Substitutions in a minibinder against a phage SWIM-type domain protein

The starting design is a 72-residue helical minibinder, and its target is a SWIM-type domain-containing protein from an uncultured Caudovirales phage, possibly one domain of the full protein.

Target sequence: MSTPMSEPITRRLIQVFLSQSQTPGPGIFEVCADYEDVERLDCTCPGFKSRKTCKHTSFVQARIDSNSGTYPLEISSRATPEDALKARESNEAFRDFVIRFGKIEVC

Starting binder: MSAEEIRKSPQFERVMEKLEEASPNKAKEVKNIMKYIDEPEKIQEFLDKVDGMGPEEAKEFVENELASFFMS

Here is the predicted structure of the unmutated complex.
């Protein structure tokens, strides 16, 4: 009999931020949402690591609140239907899709 | 004025109505985002800037600059 283990929170990249003025270098921060609860957010920025909240997750949460509980992903018109279908195949394919075609929020 | 008082001010209401005229969804988004700003001077700066815009210009500003403004 195995002890049940918490599965890692399965997360989906939903927003990339580019910070123009961050040090020690260009800040590229990723906000991910839990697959089962889109309001369970994390961010790769140092502030989130220490406080479990940051301006990036706050901004994303406000957008979710404004969009009836879903994140309004903005996708470039260069994405084809084939690109979108491939993105549905796995978490890795979805991440690649967001990196390639998702609007980067410059901040 | 405190951040809360500014968010209840006539200027705030006027700016939100301008945004709502162009995009109800963006007006709602901005209202929610402004709740996360604690600095009264930052909210005031947003209002002063958008007050000087037409509705479509305000919509485009929010679409393109809101994240940068929020994070600044």
């Amino acid at each position: 009999m195995s002890t049940p283990m918490s599965e890692p929170i399965t997360r989906r990249l939903i927003q990339v931020f580019l910070s123009q003025s961050q040090t020690p270098g260009p800040g590229i921060f990723e906000v991910c949402a839990d697959y089962e609860d889109v309001e369970r957010l994390d961010c790769t920025c140092p502030g989130f690591k220490s406080r479990k909240t940051c301006k990036h997750t706050s901004f994303v949460q406000a957008r979710i609140d404004s969009n009836s509980g879903t994140y309004p992903l903005e996708i470039s018109s260069r994405a084809t239907p084939e690109d979108a279908l491939k993105a549905r195949e796995s978490n890795e394919a979805f991440r690649d899709f967001v990196i390639r075609f998702g609007k980067i929020e410059v901040c | 004025m405190s951040a809360e008082e500014i968010r209840k001010s006539p200027q705030f209401e006027r700016v939100m109505e301008k945004l709502e005229e162009a995009s109800p969804n963006k007006a709602k988004e901005v209202k929610n985002i402004m709740k996360y700003i604690d600095e009264p001077e930052k909210i005031q700066e947003f209002l002063d800037k958008v007050d000087g815009m037409g509705p479509e210009e305000a919509k485009e500003f929010v679409e393109n600059e809101l994240a940068s403004f929020f994070m600044s």

The binder sits against the target helix spanning K55 to S66. From binder helix 3, K28 touches target S66, E29 forms a salt bridge with target R63, and I33 and Y36 cover target S58, F59 and A62. From helix 5, L66, A67, F70 and M71 gather around target F59, while E63, A67, S68 and M71 reach the target's C-terminal stretch, K103 to C107. Binder K26 and K42 lie near like charges, target R63 and K55 respectively.

All structures and outcomes here come from computation, and no affinity is measured. Each mutant is built on and compared with the parent, the best design so far.

1. K28→Y/Y36→I/S68→M replaces binder residues that touch target S66, S58 and A62, and C107, respectively. Placed in the parent, the set shifts predicted binding very unfavorably. The mutant cannot be docked reliably, so there are no new contacts to read and no way to divide the blame.

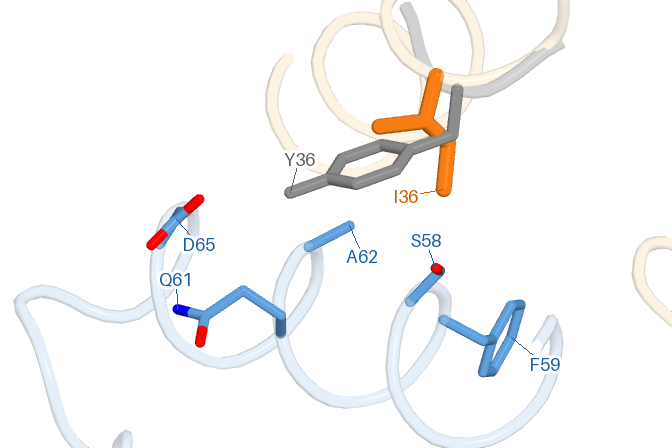
Y36→I overlaid on the parent's pose near target S58, F59, Q61, A62 and D65, with the old side chain gray, the new one orange and target residues blue. The close-ups each come from a single predicted structure, whose polar contacts are dashed; the text follows the consensus of the predictions, so the two can differ.

2. Y36→N replaces the ring that lies against target S58 and A62. This mutant is predicted to bind less strongly, and its position on the target is uncertain. A short polar amide presumably cannot cover the helix surface as tyrosine does.

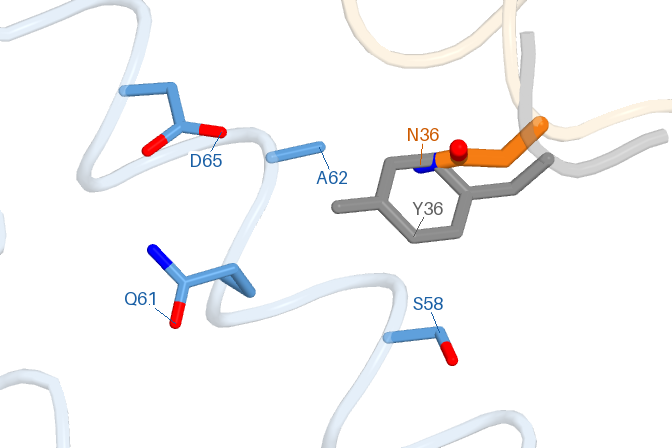
Y36→N beside target S58, Q61, A62 and D65.

3. I33→F/Y36→I/M71→L alters the binder's contacts with target S58, F59 and A62, along with the methionine that nestles among target F17, K55, H56, F59 and C107. Taken together, these appear to disfavor binding strongly in the model, and no dependable complex emerges. All three stay hydrophobic, which suggests that shape matters here, although none is isolated.

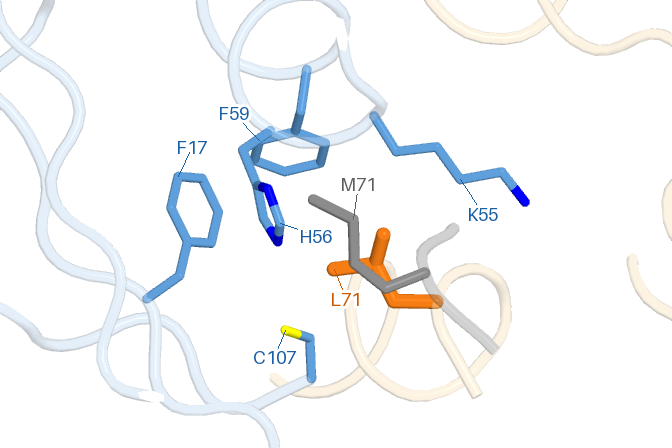
M71→L overlaid on the parent's pose among target F17, K55, H56, F59 and C107.

4. E29→A removes the carboxylate paired with target R63. Predicted affinity turns out much lower, and the binder has no well-defined placement. The salt bridge may be an anchor, particularly since it could offset the positive charge of binder K26 nearby.

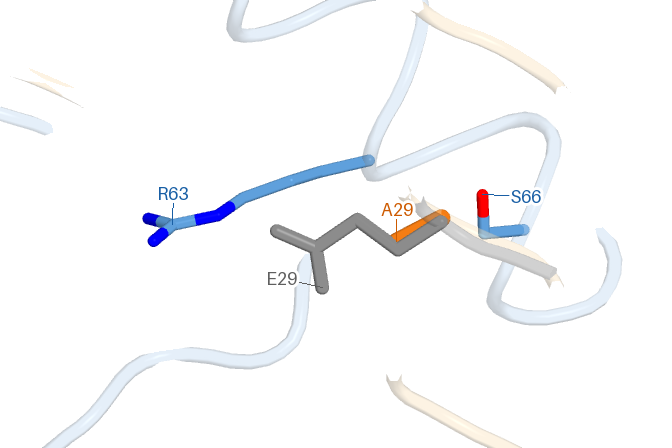
E29→A overlaid on the parent's pose near target R63 and S66.

5. I33→V trims a methyl group from a side chain resting on target F59 and A62. With this substitution, predicted binding is likely to be better. Valine keeps both contacts, binder N32 now meets target D65 and S66, and binder Y36 trades target S58 for Q61. The smaller side chain may let the helices settle together more comfortably. This mutant becomes the parent.

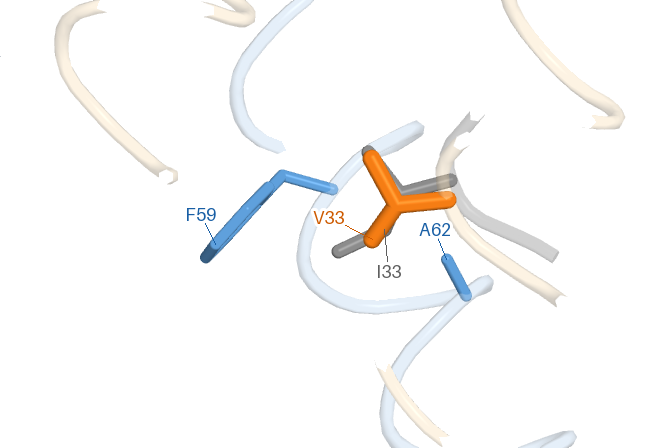
I33→V beside target F59 and A62.

6. K28→S/S68→Q/F70→I replaces a lysine grazing target S66, a serine grazing target V106 and C107, and a ring lying across target K55, S58 and F59. Placed in the parent, the set shifts computed binding sharply for the worse. S28 hydrogen-bonds to target S66 and Q68 makes a backbone hydrogen bond with target V106, but I70 retains only F59. Binder N32 and Y36 also lose target D65 and Q61, respectively. Lost aromatic coverage is a plausible cause, though the substitutions are not tested separately.

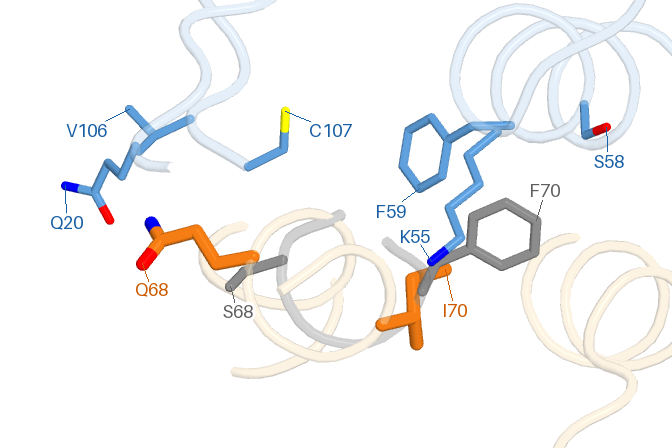
S68→Q and F70→I with target K55, S58, F59, V106 and C107.

7. K42→L removes a positive charge in binder helix 4, close to target K55. The mutant is expected to bind far less strongly. Leucine finds no lasting partner, and although binder Y36 regains target S58, binder K26 loses a salt bridge to target E74 and binder N32 leaves target D65 and S66. Relieving a repulsion would ordinarily help, so the cause may be an indirect shift in how the binder sits.

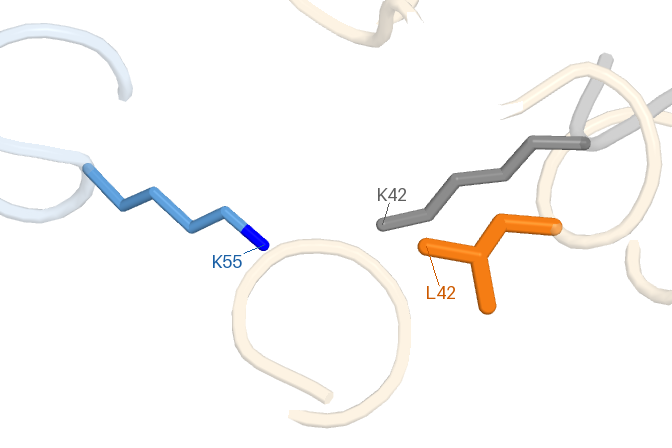
K42→L near target K55.

8. A67→M lengthens a small helix 5 side chain tucked against target F59 and E105. On its own, it appears to disfavor predicted binding heavily, and no trustworthy arrangement of the complex is found. There is probably too little room for a long side chain between the target's helix and strand.

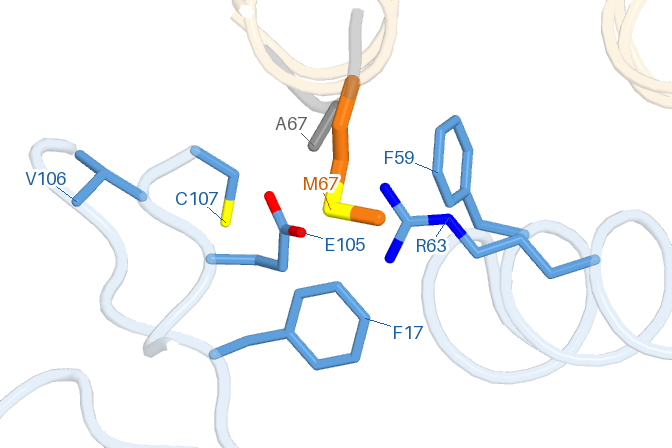
A67→M among target F17, F59, R63, E105, V106 and C107.

9. I37→F changes a binder loop residue just after helix 3 that has no steady contact with the target. Computed affinity turns out much higher. The ring reaches target K55, S58 and F59, probably covering surface that isoleucine cannot reach. Binder Y36 recovers target S58, binder N32 exchanges its packing for a hydrogen bond to target S66, and binder S68 forms a backbone hydrogen bond with target V106. Binder K42 is also no longer close to target K55. The new parent carries V33 and F37.

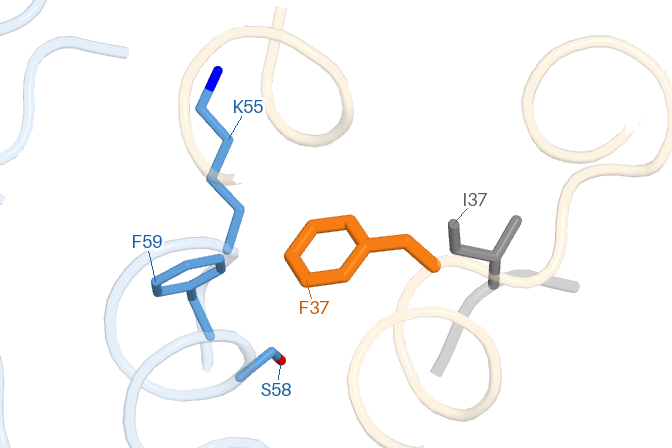
I37→F beside target K55, S58 and F59.

10. E29→T puts a short, neutral side chain in place of the salt-bridge partner of target R63. If it is made, binding is expected to be much poorer. As with alanine, the complex cannot be modelled with confidence. A hydroxyl seems no replacement for glutamate's charge and reach.

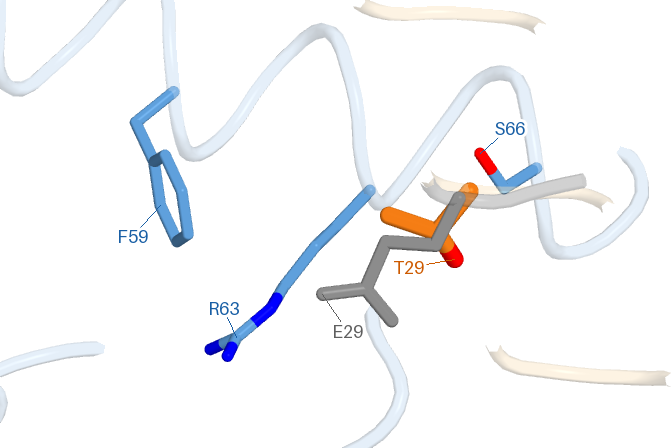
E29→T overlaid on the parent's pose near target F59, R63 and S66.

11. A67→P replaces the alanine against target F59 and E105. In the parent, it leaves predicted binding about where it was. Proline keeps both contacts, and its compact ring apparently fits where methionine does not. The parent stays the same.

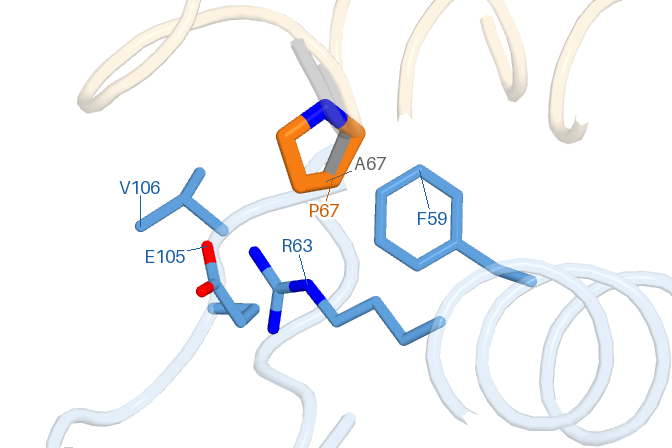
A67→P near target F59, R63, E105 and V106.

12. M34→A shortens a helix 3 residue that makes no regular contact with the target. The mutant is predicted to bind less strongly. Alanine does not reach the target either, so the contacts do not explain the result. Methionine may support the binder's own fold.

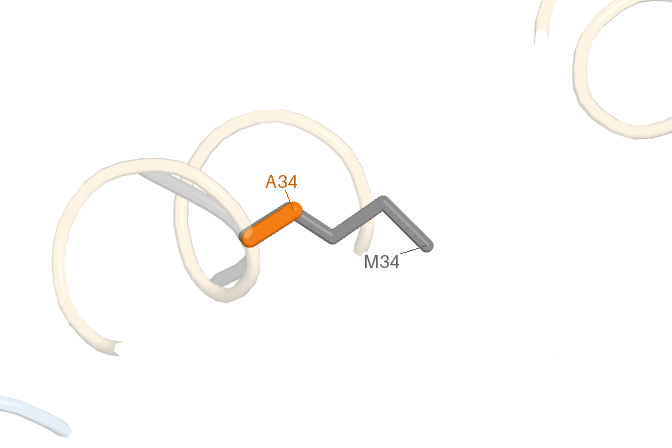
M34→A, with no target residue close enough to draw.

13. N25→G removes a side chain from the loop before helix 3, clear of the target. Taken alone, it appears to be binding-neutral in the model. Glycine also stays clear, and binder E29 loses its packing against target R63, though not the salt bridge. The substitution is not kept.

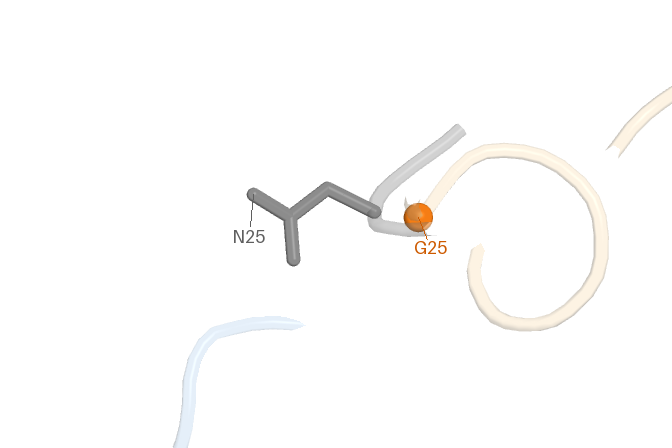
N25→G, with no target residue near enough to show.

14. S68→F enlarges a residue whose backbone hydrogen-bonds to that of target V106. Predicted affinity turns out essentially unchanged. The bond persists and the ring adds contact with target V106 and C107, so extra side-chain surface seems to count for little here. Serine stays.

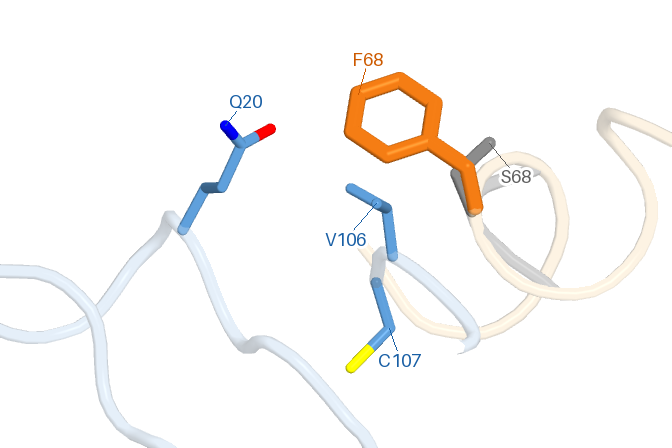
S68→F near target Q20, V106 and C107.

15. N32→A/M34→A/A67→P replaces an asparagine that touches target A62 and hydrogen-bonds to S66, the methionine away from the interface, and the alanine against target F59 and E105. With all three, predicted binding is likely to be comparable. A32 keeps A62 but gives up the hydrogen bond, and P67 keeps its partners. Binder Y36 trades target S58 for D65, and binder S68 gains target C107. Since M34→A alone is unfavorable, the other two may compensate. The parent is retained.

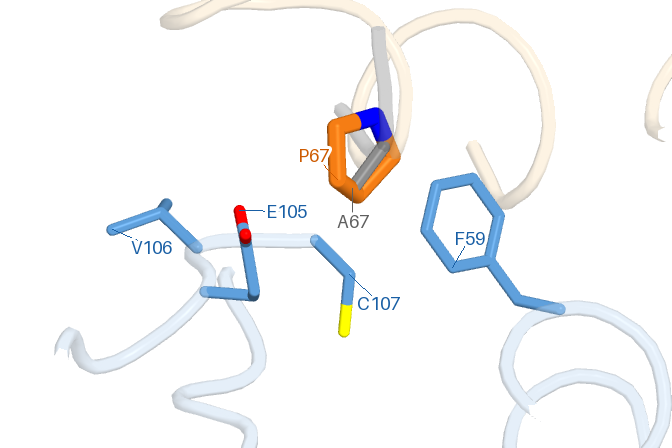
A67→P in the triple mutant, near target F59, E105, V106 and C107.

16. N64→Q lengthens a helix 5 amide that only brushes target K103. Placed in the parent, it leaves computed binding much as it was. Glutamine's contact is just as faint, so the extra reach seems to offer nothing, and asparagine stays.

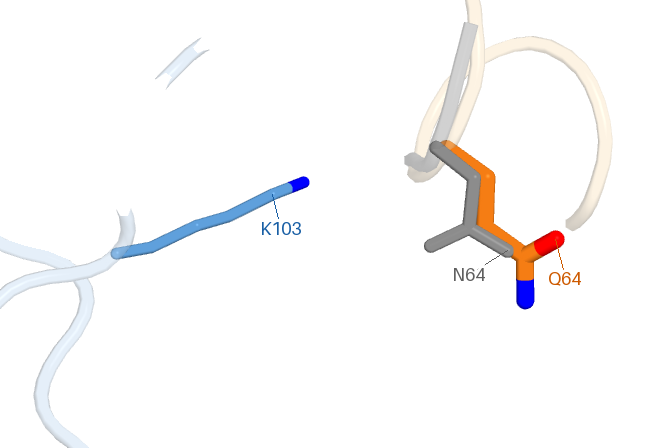
N64→Q near target K103.

17. N25→G/N32→A/A67→P combines changes at the loop residue clear of the target, the asparagine at target A62 and S66, and the alanine at target F59 and E105. This mutant is predicted to bind more strongly. A32 retains only A62 and P67 keeps both partners, while binder N64 gains a hydrogen bond to target K103 and binder S68 meets target C107. Helix 5 may sit better along the target's C-terminal stretch. N25→G and A67→P are each neutral alone, but N32→A is never isolated, so the credit belongs to the combination. It becomes the parent.

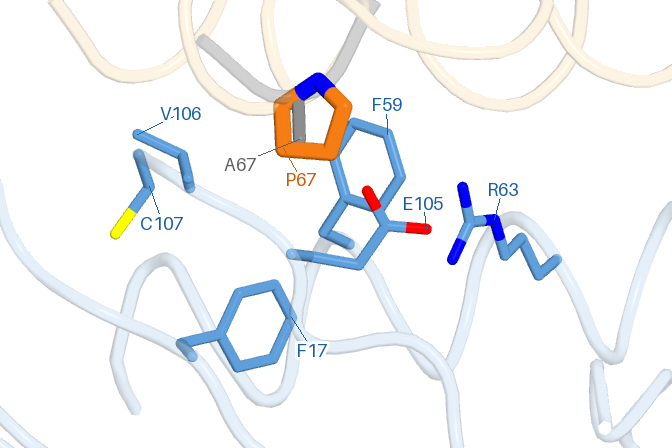
A67→P in the triple mutant, among target F17, F59, R63, E105, V106 and C107.

18. M71→W replaces the methionine that lies among target F17, K55, H56, F59 and C107 and hydrogen-bonds to K55 through its backbone. On its own, it appears to disfavor predicted binding strongly. Tryptophan touches K55, S58 and F59 but loses F17, H56, C107 and the hydrogen bond. Binder P67 gains target C107, but binder V33 leaves target A62 and binder Y36 leaves target Q61 and D65. The rigid indole probably cannot enter the recess that methionine fills, and it seems to disturb helix 3 as well.

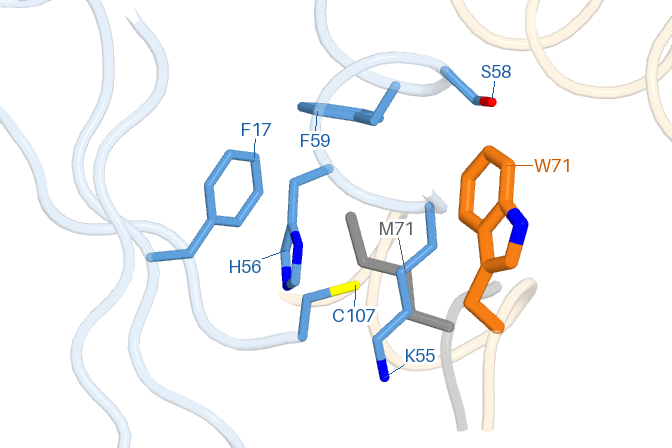
M71→W among target F17, K55, H56, S58, F59 and C107.

The best design is mutant 17, which differs from the start by N25→G/N32→A/I33→V/I37→F/A67→P. Its interface is modelled with confidence, and its predicted binding is far better than that of the starting design.

Final binder: MSAEEIRKSPQFERVMEKLEEASPGKAKEVKAVMKYFDEPEKIQEFLDKVDGMGPEEAKEFVENELPSFFMS

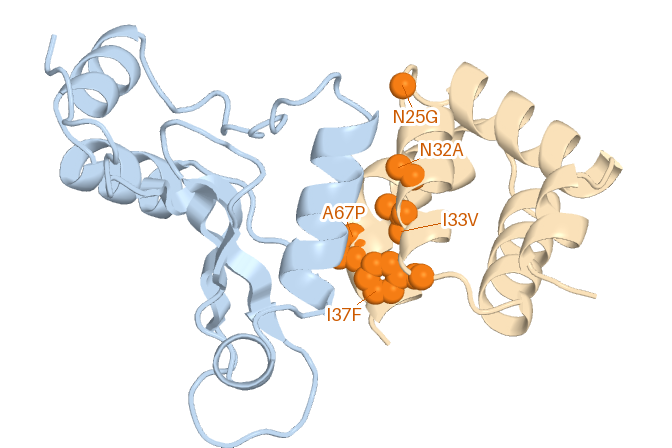
The final complex, with the target pale blue, the binder pale orange and the side chains that differ from the start as orange spheres.

The predictions favor a closely fitted hydrophobic surface around target F59. On the binder, that means a small branched valine at 33, leucine at 66, compact alanine or proline at 67, and flexible methionine at 71 reaching toward target F17, H56 and C107. They also favor aromatic rings along the target helix, with tyrosine at 36 and phenylalanine at 37, the single substitution with the largest predicted gain. Glutamate at 29 supplies the charge pairing with target R63. At the edge, binder E63, N64 and S68 hydrogen-bond to target K103 and V106, and the larger side chains tried alone at 64 and 68 add nothing.

The predictions argue against neutralizing position 29, putting a long side chain at 67 or a bulky one at 71, and removing the ring at 36. They also favor keeping binder M34 and K42, even though neither makes an obviously helpful contact with the target.